# Side-chain replacements in a minibinder for tRNA pseudouridine synthase C

The target, from bacterial tRNA pseudouridine synthase C: MTDATCQVLYEDNHLLVLAKPPGLAVIEGTRTHHSVYRWAQEYLRHKYGKRGGVYVGVVHRLDKPVSGVLLLARTSKAARRLSEQFRTAAVEKIYWAIVEGIFPATQGTLRDWLKKDARLGRVCVVAEETPGSRLAVVHYLRRGCGRGLTWLELRPQTGRTHQLRAQLAHRGHPIYGDTRYGSRHRFNEAIALHAHRLTIQHPVRREPLTFVADPPAPWACFTALGLPVRPQPRSE

The starting binder, 73 residues long: TIEELKAEYDELEEEHNAVMLADDADYDKIFATWDKMDAVEEKLYELTGYENLYEDEENFKSFRDVVDEIEAQ

Predicted complex (target, then binder):
């Protein structure tokens, strides 16, 4: 449990890009040293023989049970430039989700106002005029259906806390394994939501870069929906 | 002193993480934290004589790199 390993997808002097495993928070709360943030610090410290602290800039987050591409900055200036891209929605993000039920439309846009409900421990869709609510927008494409499940490709335009989980559950199609939002299934420490692709502009070189993470191995149980499953080379 | 700058940088990194741990991103606070970190970095360069070569990927040394080099001496 505590030795979950991030996979390094890309690294240079300014960026560290990881494939985050499900079940690992990006930033720990106050009780634990288990987080992507701490993992990245230890990785860089060991690789470069650092004696003291190692800077890691968190510029975006994924929920603890979510897997996929996580971009970290290795300098505060890179962090600032990357955060501007997230703030202005200049990044391109693609998620894959497996939801319960057959999602009715083949494509469309979900627009909702979201507000955290601390008593329920989740984010809820609320009326537009609700104080403290935030607009959340995602475009979706239905990639496949079968066995009472749907594979969705999601292109969020906003990055609200629990956004995709709340928006999909609101329509009666919770993400597989997302029991907090009404899923009838468990998916170990995960939910079937994966940050598949992220495109940014490099903070120094000013060129577009695209990072891709394959779904975690447990997603093999969804191949009947048409997900591409590529054999990974193994050290024999 | 360099120790004081190191401590301030550590506190700012923790402050940034606390802001990012909150629900939705508060970009005003996020950018304010990075402005403060930039100021600490500039003080370090002034104090040590190191040059800020951020745009020079070959010769760039971060705040932490400079501190490590000085502490190794």
């Amino acid at each position: 449990m505590t030795d979950a390993t991030c996979q390094v997808l890309y690294e240079d002097n300014h960026l560290l890009v990881l494939a985050k495993p499900p079940g690992l928070a990006v930033i720990e709360g106050t009780r634990t040293h288990h987080s992507v943030y701490r993992w990245a610090q230890e990785y860089l410290r060991h690789k470069y023989g650092k004696r003291g602290g190692v800077y890691v800039g968190v510029v975006h987050r994924l929920d603890k049970p979510v897997s996929g591409v996580l971009l970290l900055a290795r300098t505060s200036k890179a962090a600032r430039r990357l955060s501007e891209q997230f703030r202005t929605a200049a990044v391109e993000k693609i998620y894959w989700a497996i939801v319960e039920g057959i999602f009715p439309a083949t494509q469309g846009t979900l627009r909702d106002w979201l507000k955290k409900d601390a008593r329920l421990g989740r984010v809820c869709v609320v009326a537009e005029e609700t104080p403290g609510s935030r607009l959340a927008v995602v475009h979706y494409l239905r990639r496949g259906c079968g066995r009472g499940l749907t594979w969705l490709e999601l292109r969020p335009q906003t990055g609200r806390t629990h956004q995709l989980r709340a928006q999909l559950a609101h329509r009666g199609h919770p993400i597989y394994g997302d029991t907090r939002y009404g899923s009838r299934h468990r998916f170990n420490e995960a939910i079937a939501l994966h940050a598949h692709r992220l495109t940014i502009q490099h903070p120094v070189r000013r060129e577009p870069l695209t990072f891709v993470a394959d779904p975690p191995a447990p997603w093999a149980c969804f191949t009947a929906l048409g997900l591409p499953v590529r054999p990974q080379p193994r050290s024999e | 002193t360099i120790e004081e700058l190191k401590a301030e940088y550590d506190e700012l990194e923790e402050e940034h993480n606390a802001v990012m741990l909150a629900d939705d991103a508060d970009y005003d606070k996020i950018f304010a934290t990075w402005d403060k970190m930039d100021a600490v970095e500039e003080k370090l360069y002034e104090l040590t004589g190191y040059e800020n070569l951020y745009e020079d990927e070959e010769n760039f040394k971060s705040f932490r790199d400079v501190v490590d080099e000085i502490e190794a001496q």

Binder helix 1 lies against target Ile27, Tyr37 and the loop from Tyr55 to Arg61, and the binder's next loop reaches target Lys116 and Thr161. Helix 2 faces a basic target helix bearing Lys77, Arg80 and Arg87. Helices 3 and 4 meet the target loops around His14 and Gly53.

All structures and outcomes here are computed predictions, with no experimental confirmation. Each variant is compared with the parent sequence, the best design up to that point, and every replacement is in the binder.

1. Does changing Phe31 to Glu loosen the binder's hold, given that the ring rests against target Arg80, Ser83, Glu84 and Arg87? Yes, the predicted hold is reduced. Glu31 forms a salt bridge with Arg80 but gives up the packing, which suggests that a charge pair cannot replace the ring's broad coverage. Phe31 stays.

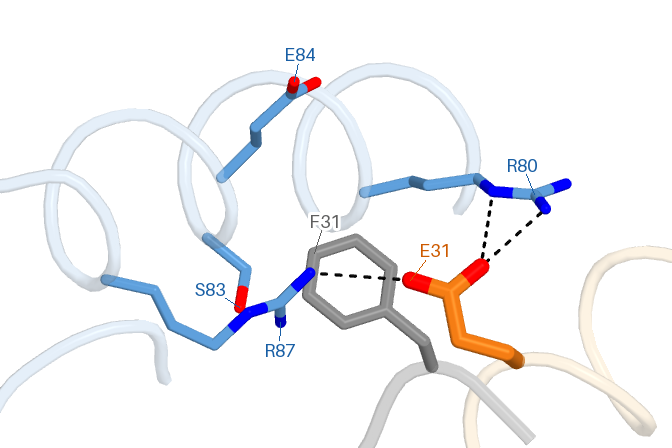
Phe31 to Glu, with the old side chain in gray, the new one in orange, and target Arg80, Ser83, Glu84 and Arg87 in blue. In every panel, a dashed line is a polar contact in that particular model; the text follows the consensus of the predictions, so the two can differ.

2. Binder Tyr54 touches target His14, Lys77, Arg81 and Val204 and hydrogen-bonds to the Ala78 backbone. Is binding increased, decreased or unchanged by Tyr54 to Glu? Predicted binding is increased, and Glu54 enters the parent sequence. It makes only a backbone hydrogen bond to His14, so the contacts do not explain the gain, though an acid may suit these basic surroundings.

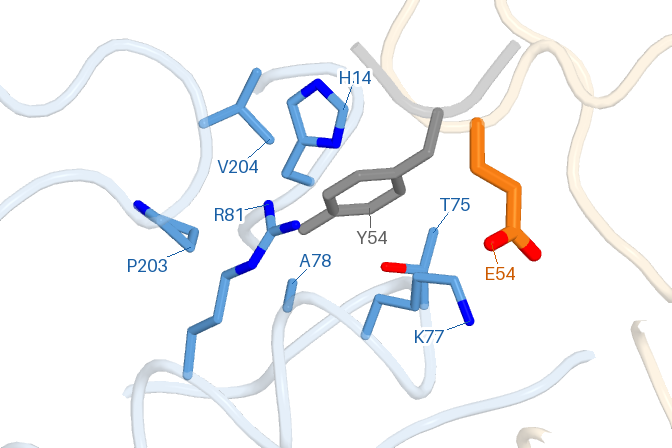
Tyr54 to Glu, with target His14, Lys77, Ala78, Arg81 and Val204.

3. Suppose Phe60 to Gly removes the ring lying against target Asn13, His14 and Thr75. What happens to binding? Little change is predicted, and the parent sequence stands. Gly60 only grazes those residues and the binder shifts, bringing its His16 against target Tyr55. New contacts may offset the lost ones.

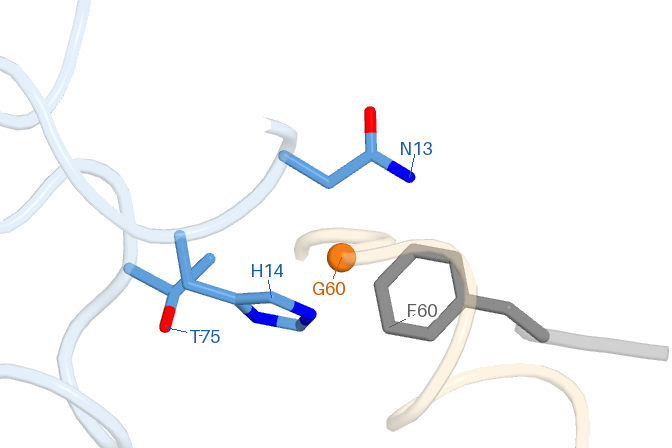
Phe60 to Gly near target Asn13, His14 and Thr75, with the old binder laid onto the new pose.

4. Binder Glu13 hydrogen-bonds to target Tyr37 and Val56, Asp23 pairs with target Lys116, and Asn52 brushes target Lys77. What do Glu13 to Asp, Asp23 to Glu and Asn52 to Leu together do to affinity? They reduce predicted affinity and are dropped. Glu23 keeps the salt bridge, Leu52 has no lasting contact, and Asp13 scarcely reaches the target. The shorter acid is a plausible cause, but it is not tested alone.

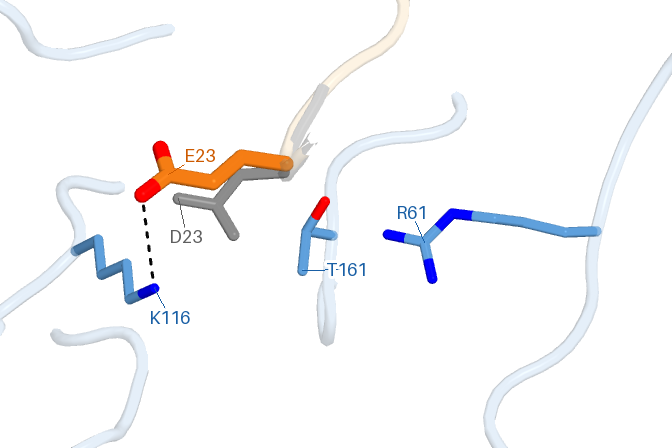
Asp23 to Glu, with target Arg61, Lys116 and Thr161.

5. Binder Trp34 sits against target Ser76, Ala79 and Arg80. Is Trp34 to Phe a gain-of-affinity replacement? Yes, predicted affinity improves, and Phe34 is carried forward. It still covers Ala79 and Arg80 and adds a backbone hydrogen bond to Arg80, which also gains a salt bridge from binder Asp38. The smaller ring may let the two helices fit together better.

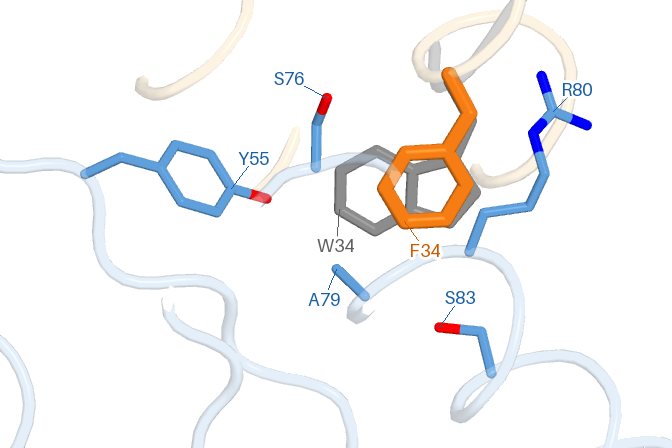
Trp34 to Phe, with target Tyr55, Ser76, Ala79, Arg80 and Ser83.

6. Binder Ala22 bonds through its backbone to target Arg61, Glu57 makes polar contacts with target Asn13, His14 and Arg205, and Arg64 lies along target Gly53, Val54 and Tyr55. Do Ala22 to Glu, Glu57 to Leu and Arg64 to Tyr loosen the hold? No, the modelled hold is about the same, and the set is not kept. Glu22 and Leu57 lose the polar bonds, while Tyr64 covers the same patch as before. Added packing by binder Tyr9 and Phe34 may compensate.

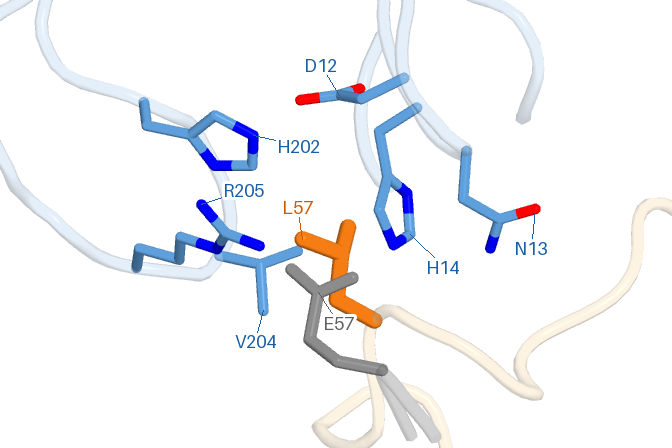
Glu57 to Leu, with target Asn13, His14, Val204 and Arg205.

7. Binder Asp23 pairs with target Lys116, and its backbone bonds to target Arg61 and Thr161. Does Asp23 to His leave binding increased, decreased or unchanged? Computed binding is decreased, so Asp23 stays. His23 trades those bonds for contact with target Ile27, and binder Glu13 loses target Tyr37. An acid here probably helps position the loop among the target's basic residues.

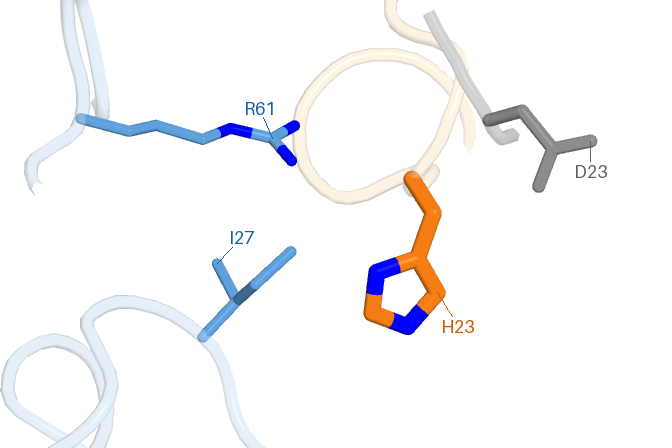
Asp23 to His near target Ile27 and Arg61, with the old binder laid onto the new pose.

8. Suppose Ala22 to Glu is introduced alone, where the binder backbone bonds to target Arg61. What happens to binding? Probably very little, according to the prediction, and Ala22 remains. Glu22 makes the same bond, consistent with a contact that depends little on the side chain.

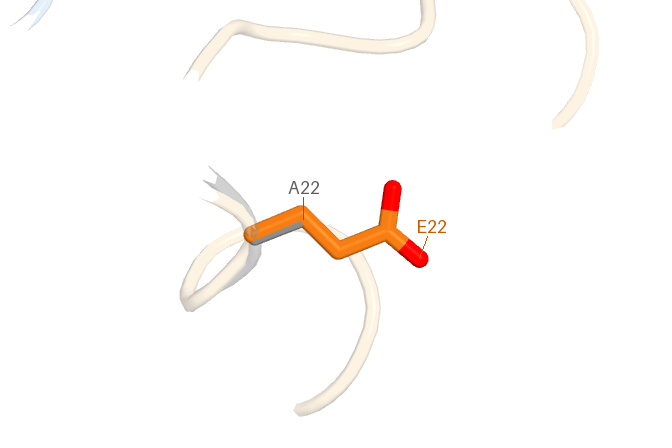
Ala22 to Glu, with no target residue close enough to be drawn.

9. Binder Asp24 bonds to target Arg134 and Thr161, Glu54 lightly touches target His14 and Lys77, and Asp68 skims target Arg51 and Gly52. What do Asp24 to Leu, Glu54 to Arg and Asp68 to Ser do to affinity? They reduce it sharply in the prediction, and none is kept. Leu24 moves to target Val58, His60 and Arg61, the Arg54 backbone bonds to Lys77, and Ser68 has no stable partner. Removing three acids may suit this basic surface poorly, though their separate effects are unknown.

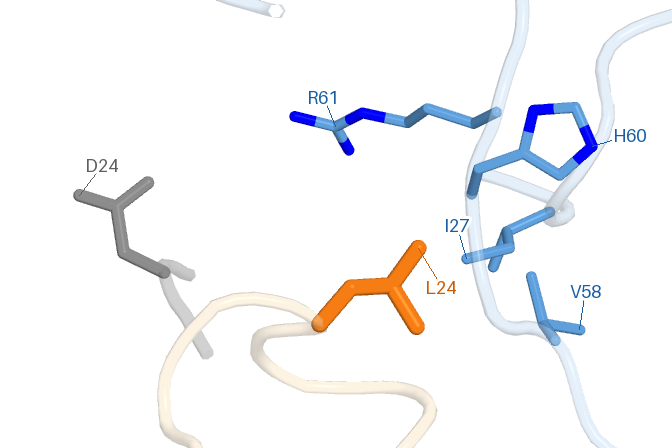
Asp24 to Leu near target Ile27, Val58, His60 and Arg61, with the old binder laid onto the new pose.

10. Binder Phe60 still rests on target Asn13, His14 and Thr75. With Phe34 now present, does Phe60 to Gly bring a gain in affinity? No, predicted affinity is essentially unchanged, and the parent sequence stands. Gly60 makes little contact, but binder Glu57 pairs with target Arg81 and binder Glu58 bonds to His14, perhaps balancing the loss.

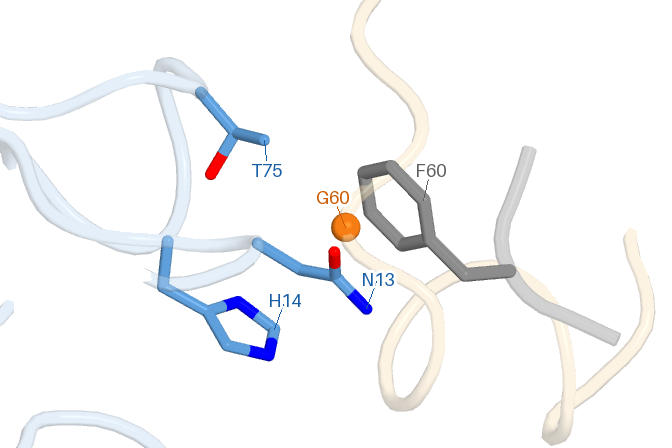
Phe60 to Gly beside target Asn13, His14 and Thr75, with the old binder laid onto the new pose.

11. Binder Ile30 only just reaches target Ser83. Does Ile30 to Val weaken the hold? No, the predicted hold is about the same, and Ile30 stays. Val30 touches Ser83 just as lightly, so the extra carbon probably contributes little.

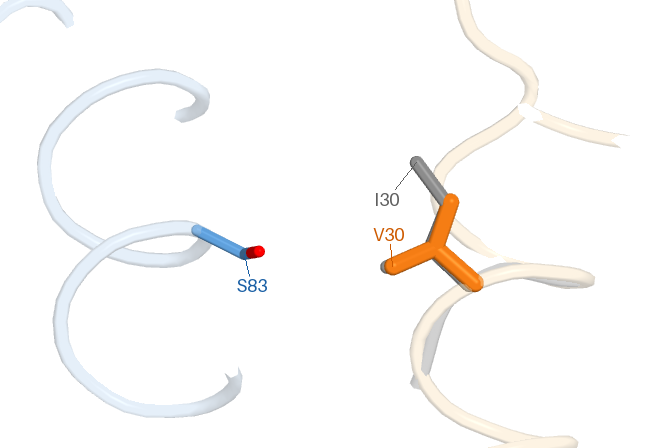
Ile30 to Val, with target Ser83.

12. Binder Glu57 and Phe60 both contact target Asn13 and His14, while Arg64 covers target Gly53, Val54 and Tyr55. Is binding increased, decreased or unchanged by combining Glu57 to Leu, Phe60 to Gly and Arg64 to Tyr? Predicted binding is increased, and all three join the parent sequence. Leu57 now leans on target Lys77, Gly60 makes little contact, and Tyr64 keeps the old patch. Since these replacements bring no gain in variants 3, 6 and 10, the benefit appears to need the combination. Glycine may give the leucine freedom to settle.

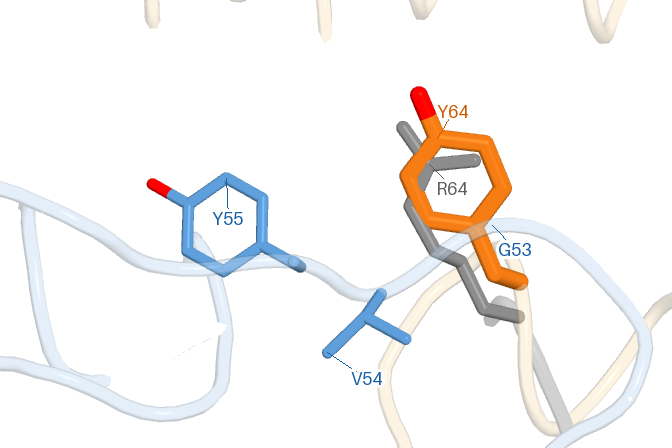
Arg64 to Tyr, with target Gly53, Val54 and Tyr55.

13. Binder Asn59 bonds through its backbone to target Asn13, Asp65 pairs with target Lys50, and Asp68 grazes target Arg51 and Gly52. Suppose Asn59 to Leu, Asp65 to Tyr and Asp68 to Leu are introduced. What happens to binding? It is predicted to weaken greatly, and the set is dropped. The binder cannot be placed reliably, so no contacts explain the result. Losing acids beside a basic target loop is one possible cause.

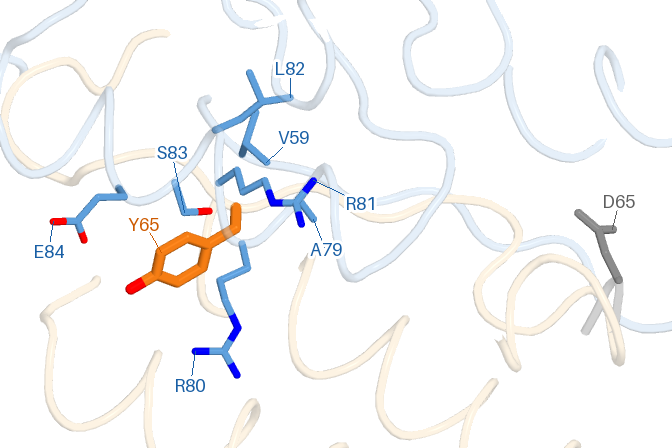
Asp65 to Tyr, with the variant laid onto the earlier design's pose and target Val59 and Ala79 through Glu84 drawn.

14. Binder Asn17 touches target Ile27 and Tyr37, Met20 lies across target Val58, Val59 and His60, and Leu57 meets target Lys77. What do Asn17 to Leu, Met20 to Gln and Leu57 to Thr do to affinity? They lower computed affinity and are not kept. Leu17 contacts Tyr37 and Val58, Gln20 swaps packing for a hydrogen bond to the Val58 backbone, and Thr57 leaves Lys77. Lost nonpolar contact may be responsible, though no single replacement can be blamed.

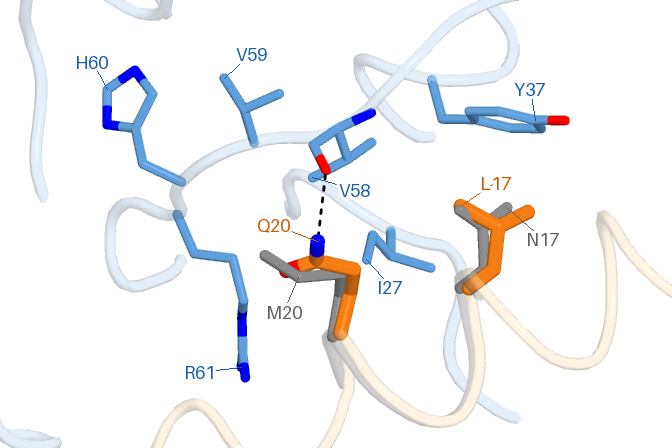
Met20 to Gln and Asn17 to Leu, with target Ile27, Tyr37 and Val58 through Arg61.

15. Binder Asp23 pairs with target Lys116, Phe34 covers target Ala79, Arg80 and Ser83, and Glu41 bonds to target Ser76 and Lys77. Do Asp23 to Gly, Phe34 to Ala and Glu41 to Ser bring a gain in affinity? No, predicted affinity falls steeply, and the parent sequence stands. All three smaller residues lose most or all of their contact. The fall probably reflects some mixture of lost salt bridges and lost ring packing.

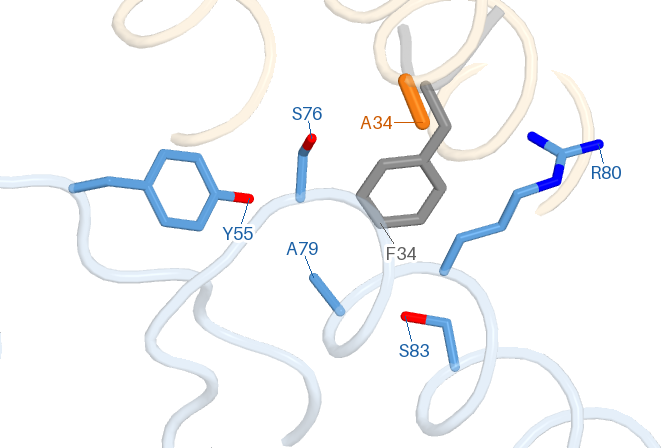
Phe34 to Ala, with target Tyr55, Ser76, Ala79, Arg80 and Ser83.

16. Binder Ala22 has its backbone bond to target Arg61, while binder Ala25 and Glu71 have no regular partners on the target. Do Ala22 to Glu, Ala25 to Gly and Glu71 to Asn loosen the hold? No, the modelled hold is much the same, and none is adopted. The Glu22 backbone bonds to target Lys116, Gly25 brushes target Arg134, and Asn71 stays clear. Binder Asp23 switches its salt bridge from Lys116 to Arg134, suggesting that the loop can exchange basic partners.

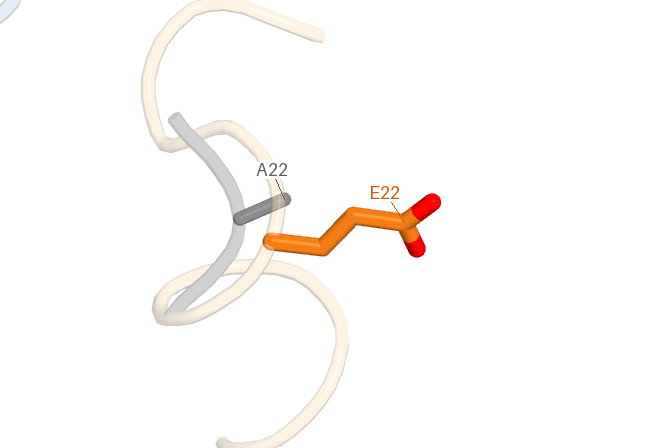
Ala22 to Glu, with no target residue near enough to appear.

17. Binder Glu13 hydrogen-bonds to target Tyr37 and Val56, Asp38 pairs with target Lys77 and Arg80, and Tyr64 covers target Gly53 through Tyr55. Is binding increased, decreased or unchanged by Glu13 to Gln, Asp38 to Glu and Tyr64 to Phe? Predicted binding is about unchanged, and the parent sequence stands. Gln13 and Phe64 reproduce the old contacts, while Glu38 keeps only the Arg80 bridge. Reach seems to matter more than charge at position 13, and the hydroxyl at 64 appears dispensable.

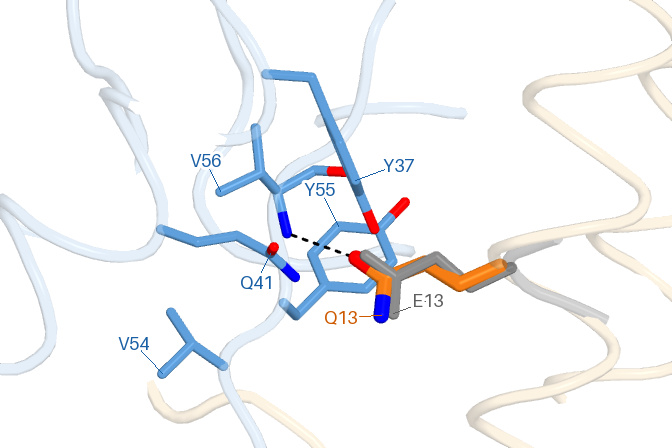
Glu13 to Gln, with target Tyr37, Gln41, Val54, Tyr55 and Val56.

The best design overall is variant 12: TIEELKAEYDELEEEHNAVMLADDADYDKIFATFDKMDAVEEKLYELTGYENLEEDLENGKSFYDVVDEIEAQ

It carries Trp34 to Phe, Tyr54 to Glu, Glu57 to Leu, Phe60 to Gly and Arg64 to Tyr. Its interface is confidently modelled, and its predicted binding is far better than that of the starting binder.

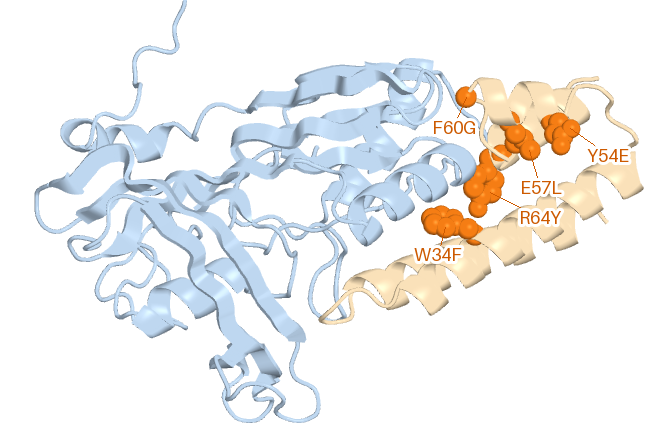
The final complex, with the target in pale blue, the binder in pale orange, and side chains that differ from the start as orange spheres.

The predictions favor a binder that meets the target's basic helix with phenylalanines at 31 and 34, flanked by acids at 35, 38 and 41. They also favor an acid at binder position 23, near target Lys116, and Glu over Tyr at 54. Binder Leu57, Gly60 and an aromatic ring at 64 are favored as a set. Less directly, grouped replacements support a long hydrogen-bonding side chain at binder position 13, facing target Tyr37, and a nonpolar one at 20, over target Val58 and Val59.

The predictions argue against trading the binder's Phe31 for an acid or its Asp23 for histidine. They count most heavily against sets of replacements that shrink positions 23, 34 and 41 together, or that strip several acids from positions 24, 54, 65 and 68.